# Side-chain swaps in a minibinder against a DUF4157 protein

A glutamate sits beside a run of leucines near the C-terminus of the target, placing a negative charge next to a hydrophobic stretch of helix. The target is a DUF4157 domain-containing protein from Candidatus Brocadiales, possibly just one domain of it, and the binder is a 67-residue minibinder. Every structure and outcome here is a computed prediction, untested by experiment.

Target sequence: MDILLKFKEKLPLVREWVDETVAQYQNEARTTSSYSLRNLSQYFLEETLSSAKIVEMDKVPVPPLSSIGISELVNFEKDPKEYDGITLLNTCFLRKVAAKRPELHFHELVHIVQWQILGVDTFLMVYGIGLLKFGYWKSPLEVMARKYTDLFQENEPVFNVETLVRSEVNELLALLKL

Starting binder: MDEEEIEEFRELIYRRFEEHFDGSSLSEEDIDIIVSEARELAEELGLDDEELMEVILEAYFEFVADR

This is the structural model for those sequences.
Amino acid sequence: MDILLKFKEKLPLVREWVDETVAQYQNEARTTSSYSLRNLSQYFLEETLSSAKIVEMDKVPVPPLSSIGISELVNFEKDPKEYDGITLLNTCFLRKVAAKRPELHFHELVHIVQWQILGVDTFLMVYGIGLLKFGYWKSPLEVMARKYTDLFQENEPVFNVETLVRSEVNELLALLKL
Amino acid sequence: MDEEEIEEFRELIYRRFEEHFDGSSLSEEDIDIIVSEARELAEELGLDDEELMEVILEAYFEFVADR
Repeated sequence: MDILLKFKEKLPLVREWVDETVAQYQNEARTTSSYSLRNLSQYFLEETLSSAKIVEMDKVPVPPLSSIGISELVNFEKDPKEYDGITLLNTCFLRKVAAKRPELHFHELVHIVQWQILGVDTFLMVYGIGLLKFGYWKSPLEVMARKYTDLFQENEPVFNVETLVRSEVNELLALLKL
Repeated sequence: MDEEEIEEFRELIYRRFEEHFDGSSLSEEDIDIIVSEARELAEELGLDDEELMEVILEAYFEFVADR
């Protein structure tokens, strides 16, 4: 069985989990503006920042990939301590001990932009392909988010995240033949 | 294939991204050309599709990070 075809067949279950998780925590969400994070408005559109939701947790939610039947990815769902944040649609789930770090918010906001540009099904497919073929660290969407976060932390000149992410996501889709 | 050959392959792909880059982006046509050229060389080197795509993506992200 082609692993990519098997993953594609399971995507609706992952999507269902994403929707349920976001819905479950909606009443606990704060806005990005409630965190007094300076300088984010120089990088992201106002509507991205105003629509972003933040949920603080002791342990961030991790998709139950083994229960869904994607056992090839079980190593990537282990140990929630490795993840200070996870972004599902417009909602960033952050570990409480890390939730005040501006670079964590920046990183997860890049993922919000990736979700917005790709849409739900394409994001899940690209992210899943990245995990299956390259692992978490080399996953293209994670590499992209880390690159922009590093530039943010290095006090590089201000840049438009939506513009850069859109260009690179389109190039990535062409590279992956999606 | 040894690490040195893979590094030379990645550097070759990186240069092809540089050559095609117009100062703002790479077109779908440019990417198709680069991938097709890399696939031909990968056959000669004995790389499978997963290994090829990993090398291409590593070269791509290194290129994007530099620009």

That glutamate is Glu171. In the starting model, the binder's Leu26, Ile31 and Tyr60 gather around it, while its Phe17, Ile31, Leu57 and Tyr60 touch the target's nearby Leu175. The binder's third helix also runs past the target's Lys133, Phe134, Lys138, Pro140, Val143 and Lys147. Each mutant is compared with the parent sequence, meaning the best design up to that point.

## Leu26 to Asp

Swapping the binder's loop residue Leu26 to Asp ranks far worse. Leucine rests against the target's Glu171 and shares a backbone hydrogen bond with it, whereas the mutant has no reliably predicted pose. Aspartate offers less nonpolar surface and would bring one negative charge near another, both plausible liabilities. The swap is dropped.

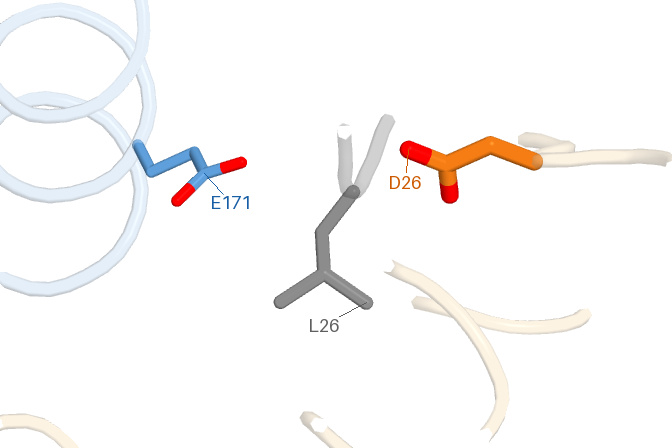
Leu26 to Asp is laid onto the parent's pose near the target's Glu171, with the old side chain gray, the new one orange and target residues blue. Only one of the repeated predictions is pictured each time, with dashes for its possible hydrogen bonds; the text follows the consensus of the predictions, so the two can differ.

## Tyr60 to Gln

Tyr60 to Gln, in the binder's third helix, is predicted to weaken binding greatly. Tyrosine hydrogen-bonds to the target's Glu171 and lays its ring against Glu171 and Leu175. With glutamine, the binder cannot be placed with confidence. An amide can still donate a hydrogen bond, so the missing ring is the likelier problem. Tyrosine stays.

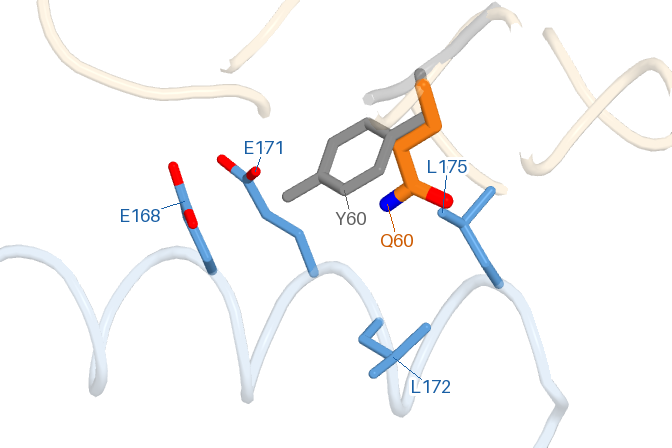
Tyr60 to Gln is overlaid on the parent's pose, with the target's Glu168, Glu171, Leu172 and Leu175.

## Tyr60 to Arg

The mutant carrying Tyr60 to Arg ranks far below the parent sequence. Arginine could in principle pair with the target's Glu171, but no dependable complex emerges. As with glutamine, a flexible polar chain seems a poor substitute for an aromatic ring next to Leu175, and the swap is discarded.

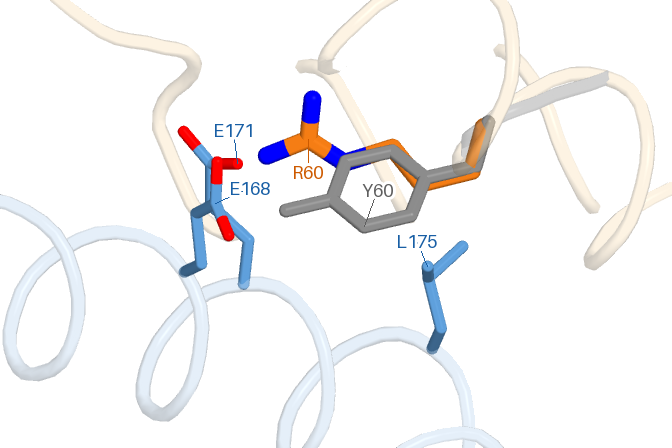
Tyr60 to Arg is superimposed on the parent's pose beside the target's Glu168, Glu171 and Leu175.

## Glu28 to Val, Ile31 to His and Ala65 to Leu

Together, Glu28 to Val and Ile31 to His in the second helix and Ala65 to Leu in the third rank much worse. In the parent, Glu28 only grazes the target's Ala174 and Ala65 only grazes Lys147, while Ile31 nestles against Glu171, Ala174 and Leu175. The mutant's pose is uncertain. A polar histidine in that largely hydrophobic contact is a reasonable suspect, but the swaps are not separated. None is kept.

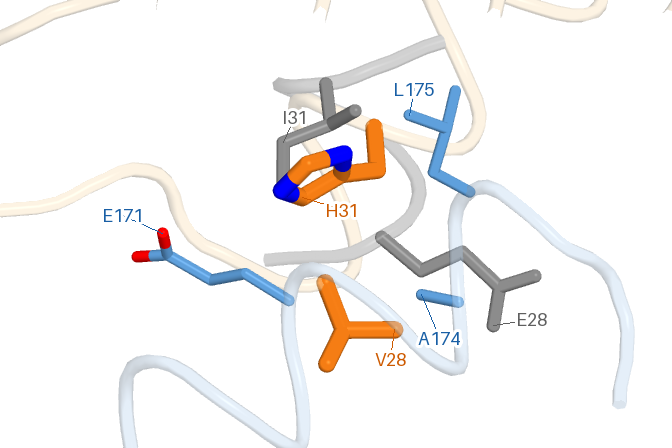
Ile31 to His and Glu28 to Val are shown with the target's Glu171, Ala174 and Leu175.

## Phe61 to Asn

Phe61 to Asn, in the third helix, is predicted to strengthen binding. Phenylalanine lies against the target's Pro140 and Val143. Asparagine keeps the Pro140 contact and adds a hydrogen bond to the backbone of Lys138, which a phenyl ring cannot supply.

Elsewhere, the binder's Glu54 gains packing and a salt bridge with the target's Lys133, and its Val64 stops packing against Lys147 and Glu168. The benefit may therefore come from both the new hydrogen bond and a small resettling of the helix. This mutant becomes the parent sequence.

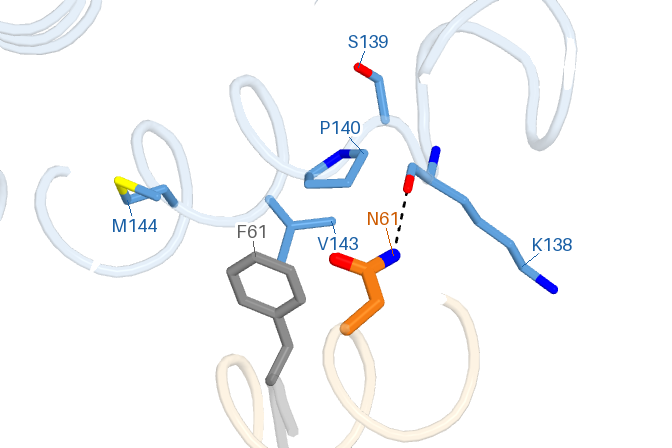
Phe61 to Asn is shown with the target's Lys138, Ser139, Pro140, Val143 and Met144.

## Glu54 to Asp

Shortening Glu54 to Asp, also in the third helix, ranks better. Aspartate preserves the salt bridge to the target's Lys133 but gives up glutamate's packing against it, and the binder's Glu50 loses its own bridge to that lysine. These contacts do not explain the gain, though a shorter side chain may cost less flexibility to hold in place. Asp54 is carried forward.

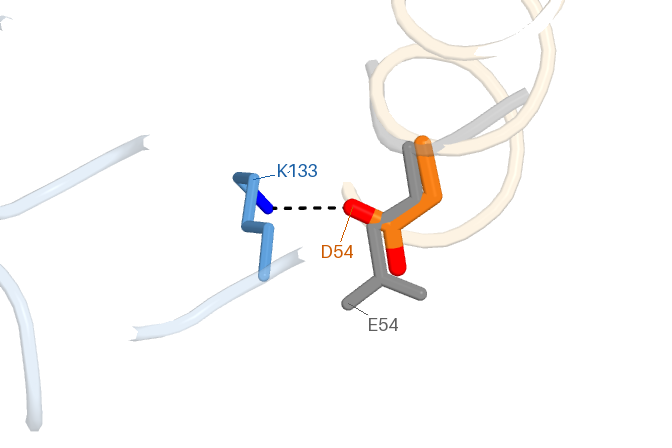
Glu54 to Asp is shown beside the target's Lys133.

## Leu57 to Lys

Predicted binding weakens sharply with Leu57 to Lys. This third-helix leucine fits against the target's Phe134, Leu175 and Leu176, a thoroughly hydrophobic group, and the lysine mutant finds no convincing pose. Burying a charge there probably costs too much in lost contact with water. The parent keeps leucine.

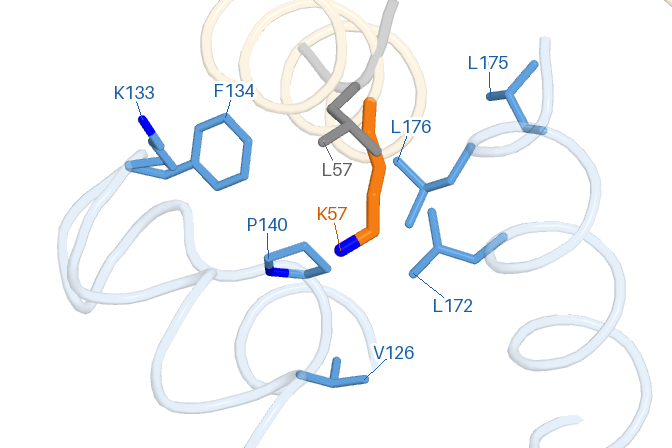
Leu57 to Lys is shown among the target's Val126, Lys133, Phe134, Pro140, Leu172, Leu175 and Leu176.

## Leu26 to Thr, Glu50 to Phe and Arg67 to Lys

Combining Leu26 to Thr, Glu50 to Phe and Arg67 to Lys gives a far worse ranking. In the parent, loop residue Leu26 holds the target's Glu171, and Glu50 in the third helix just brushes Met1 and Lys133. The terminal Arg67 forms salt bridges with Glu168 and Glu171, despite lying near the like-charged Lys147.

No trustworthy pose is predicted for the mutant. Losing Leu26 could be responsible, as the aspartate result suggests, but the other swaps may contribute. All three are set aside.

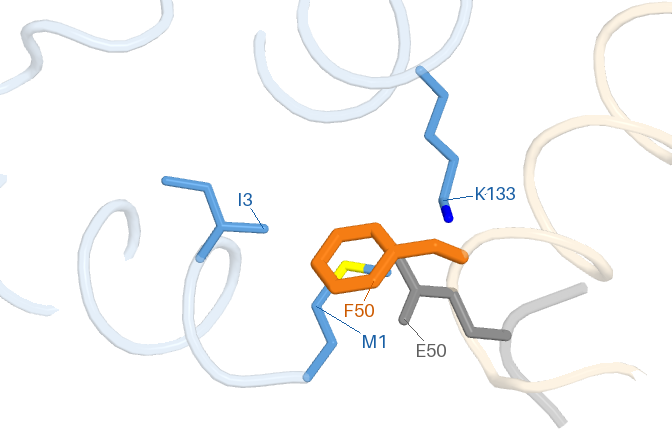
Glu50 to Phe is laid onto the parent's pose near the target's Met1, Ile3 and Lys133.

## Met53 to Leu, Tyr60 to Trp and Ala65 to Leu

Three swaps along the third helix, Met53 to Leu, Tyr60 to Trp and Ala65 to Leu, jointly rank better. Met53 makes only glancing contact with the target's Leu175, whereas Leu53 packs against Lys133 and Leu176. Ala65 skims Val143 and Lys147, whereas Leu65 settles onto Val143.

Trp60 retains tyrosine's hydrogen bond to Glu171 and its packing on Glu171, Leu172 and Leu175. It loses a hydrogen bond to the Glu168 backbone but extends the packing to Met144 and Glu168. Unlike glutamine or arginine, tryptophan pairs a hydrogen-bond donor with a broad aromatic face. Fuller packing probably explains the gain, although no single swap can be credited. All three enter the parent sequence.

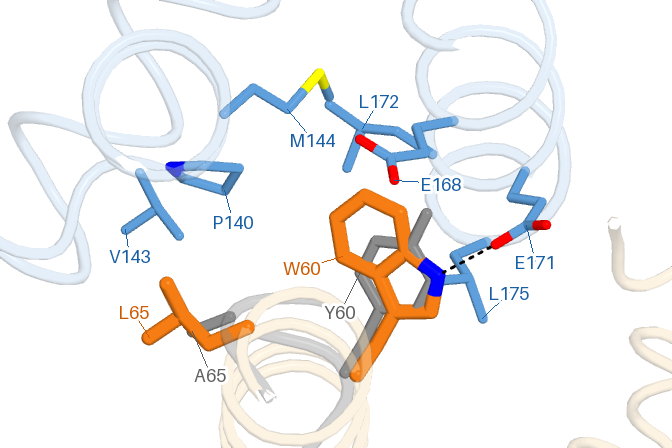
Tyr60 to Trp and Ala65 to Leu are shown with the target's Pro140, Val143, Met144, Glu168, Glu171, Leu172 and Leu175.

## Asn61 to His

Asn61 to His ranks worse. Both side chains hydrogen-bond to the backbone of the target's Lys138 and, in these models, touch Pro140 and Val143. Histidine also packs against Lys138, so lost contacts do not account for the decline. Since asparagine outranks both phenylalanine and histidine, this spot may prefer a compact polar group to a ring. Asn61 remains.

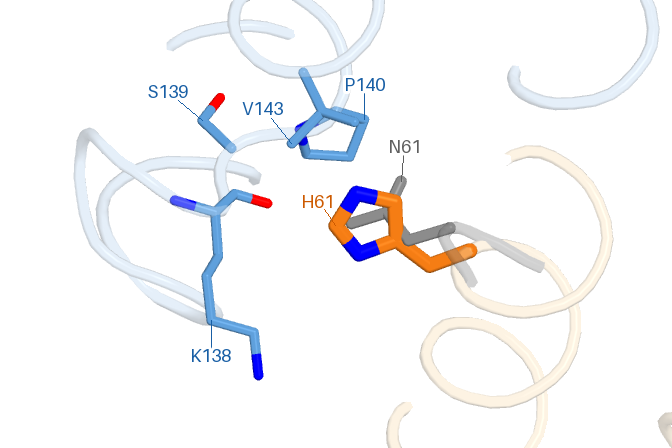
Asn61 to His is shown beside the target's Lys138, Ser139, Pro140 and Val143.

## Val35 to Leu

Val35 to Leu, in the second helix, leaves the ranking about the same. Leucine packs against the target's Leu175, which valine scarcely reaches, and the binder's Val64 picks up contact with Glu168. Other binder residues already surround Leu175, so further coverage may add little. The swap is not adopted.

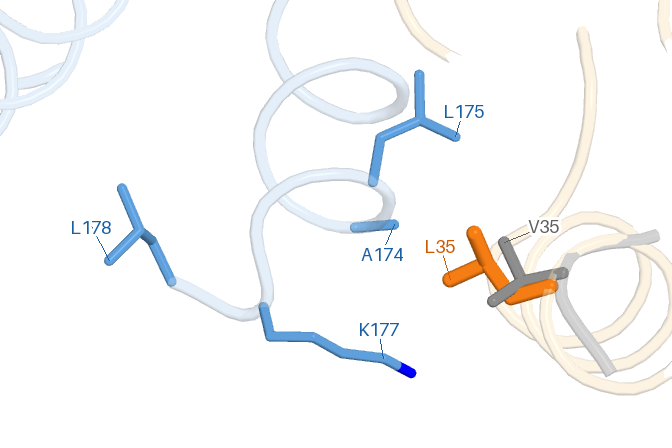
Val35 to Leu is shown near the target's Ala174, Leu175, Lys177 and Leu178.

## Leu26 to Arg

A large weakening of binding is predicted for Leu26 to Arg. Arginine still lies against the target's Glu171 and forms a salt bridge with it, but the backbone hydrogen bond disappears. With both negative and positive replacements faring badly, charge repulsion cannot be the whole story here. Leucine may help shape the loop so that its backbone meets Glu171, and it stays.

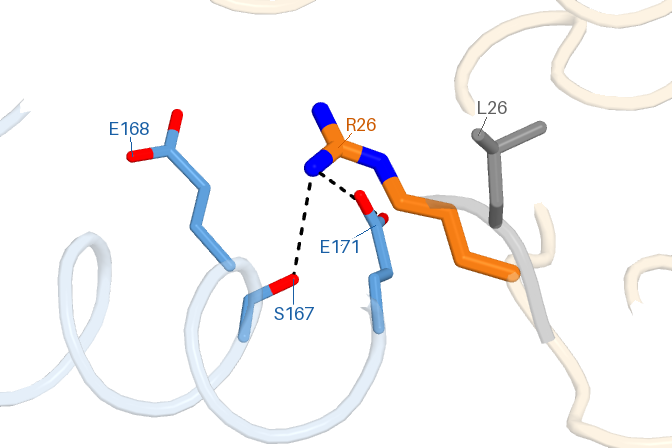
Leu26 to Arg is shown with the target's Ser167, Glu168 and Glu171.

## Leu65 to Phe

Leu65 to Phe, near the end of the third helix, ranks about level with the parent sequence. The ring keeps leucine's contact with the target's Val143 and also reaches Lys147. The binder's Val64 gains packing on Glu168, while its Phe17 loses packing on Leu175. These changes may offset one another, and leucine is retained.

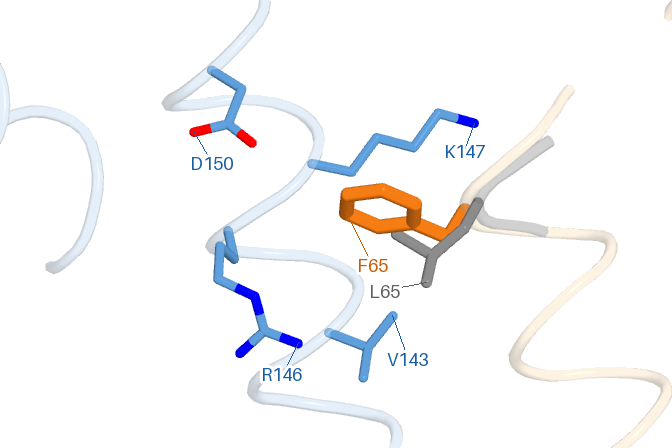
Leu65 to Phe is shown near the target's Val143, Arg146, Lys147 and Asp150.

## Leu57 to Glu

With Leu57 to Glu, the design ranks far worse. Glutamate forms a salt bridge with the target's Lys133 and still touches Phe134, and the binder's Val64 gains contact with Glu168. However, position 57 no longer packs against Leu175 or Leu176. Taken with the lysine mutant, this suggests that the hydrophobic patch accepts neither charge, even with a partner in reach. The swap is rejected.

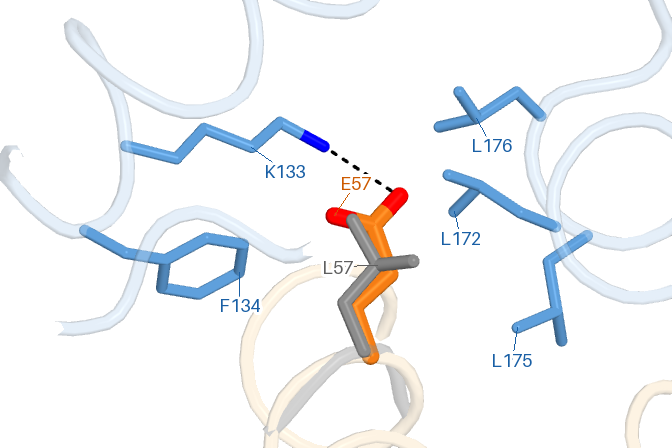
Leu57 to Glu is shown among the target's Lys133, Phe134, Leu172, Leu175 and Leu176.

## Leu65 to Ile

Leu65 to Ile leaves predicted binding essentially unchanged. Isoleucine rests on the target's Val143 just as leucine does. Leucine, phenylalanine and isoleucine all rank alike, so this edge of the interface appears tolerant of different hydrophobic shapes. The parent sequence stands.

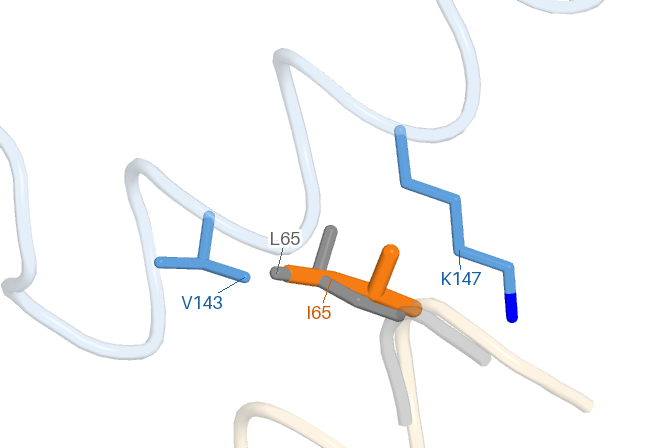
Leu65 to Ile is shown beside the target's Val143 and Lys147.

## The final design

The best design overall carries Met53 to Leu, Glu54 to Asp, Tyr60 to Trp, Phe61 to Asn and Ala65 to Leu, all in the third helix. It ranks far better than the start, and its interface is predicted with confidence.

Final binder: MDEEEIEEFRELIYRRFEEHFDGSSLSEEDIDIIVSEARELAEELGLDDEELLDVILEAWNEFVLDR

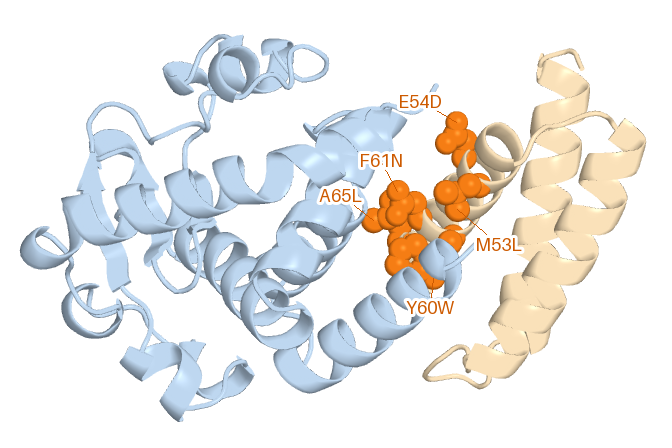
The final complex shows the target in pale blue and the binder in pale orange, with side chains that differ from the start as orange spheres.

## What this target wants from a binder

The predictions favor a hydrophobic center over the target's Phe134, Leu175 and Leu176, supplied by the binder's Leu57 and flanked by Phe17, Ile31 and Leu53. Around the target's Glu171, they favor leucine at binder position 26, with its backbone hydrogen bond, and an aromatic hydrogen-bond donor at 60. Tryptophan fills that role in the best design, though it is never tested alone.

Toward the edges, the models prefer short polar side chains on the binder: Asp54 paired with the target's Lys133, and Asn61 reaching the Lys138 backbone. Position 65 accepts several hydrophobic residues against the target's Val143, and extra bulk at 35 brings no clear benefit.

The predictions argue against charges at binder positions 26 and 57, flexible polar chains at 60, and phenylalanine or histidine at 61. At both 26 and 57, a new salt bridge fails to make up for the leucine it replaces.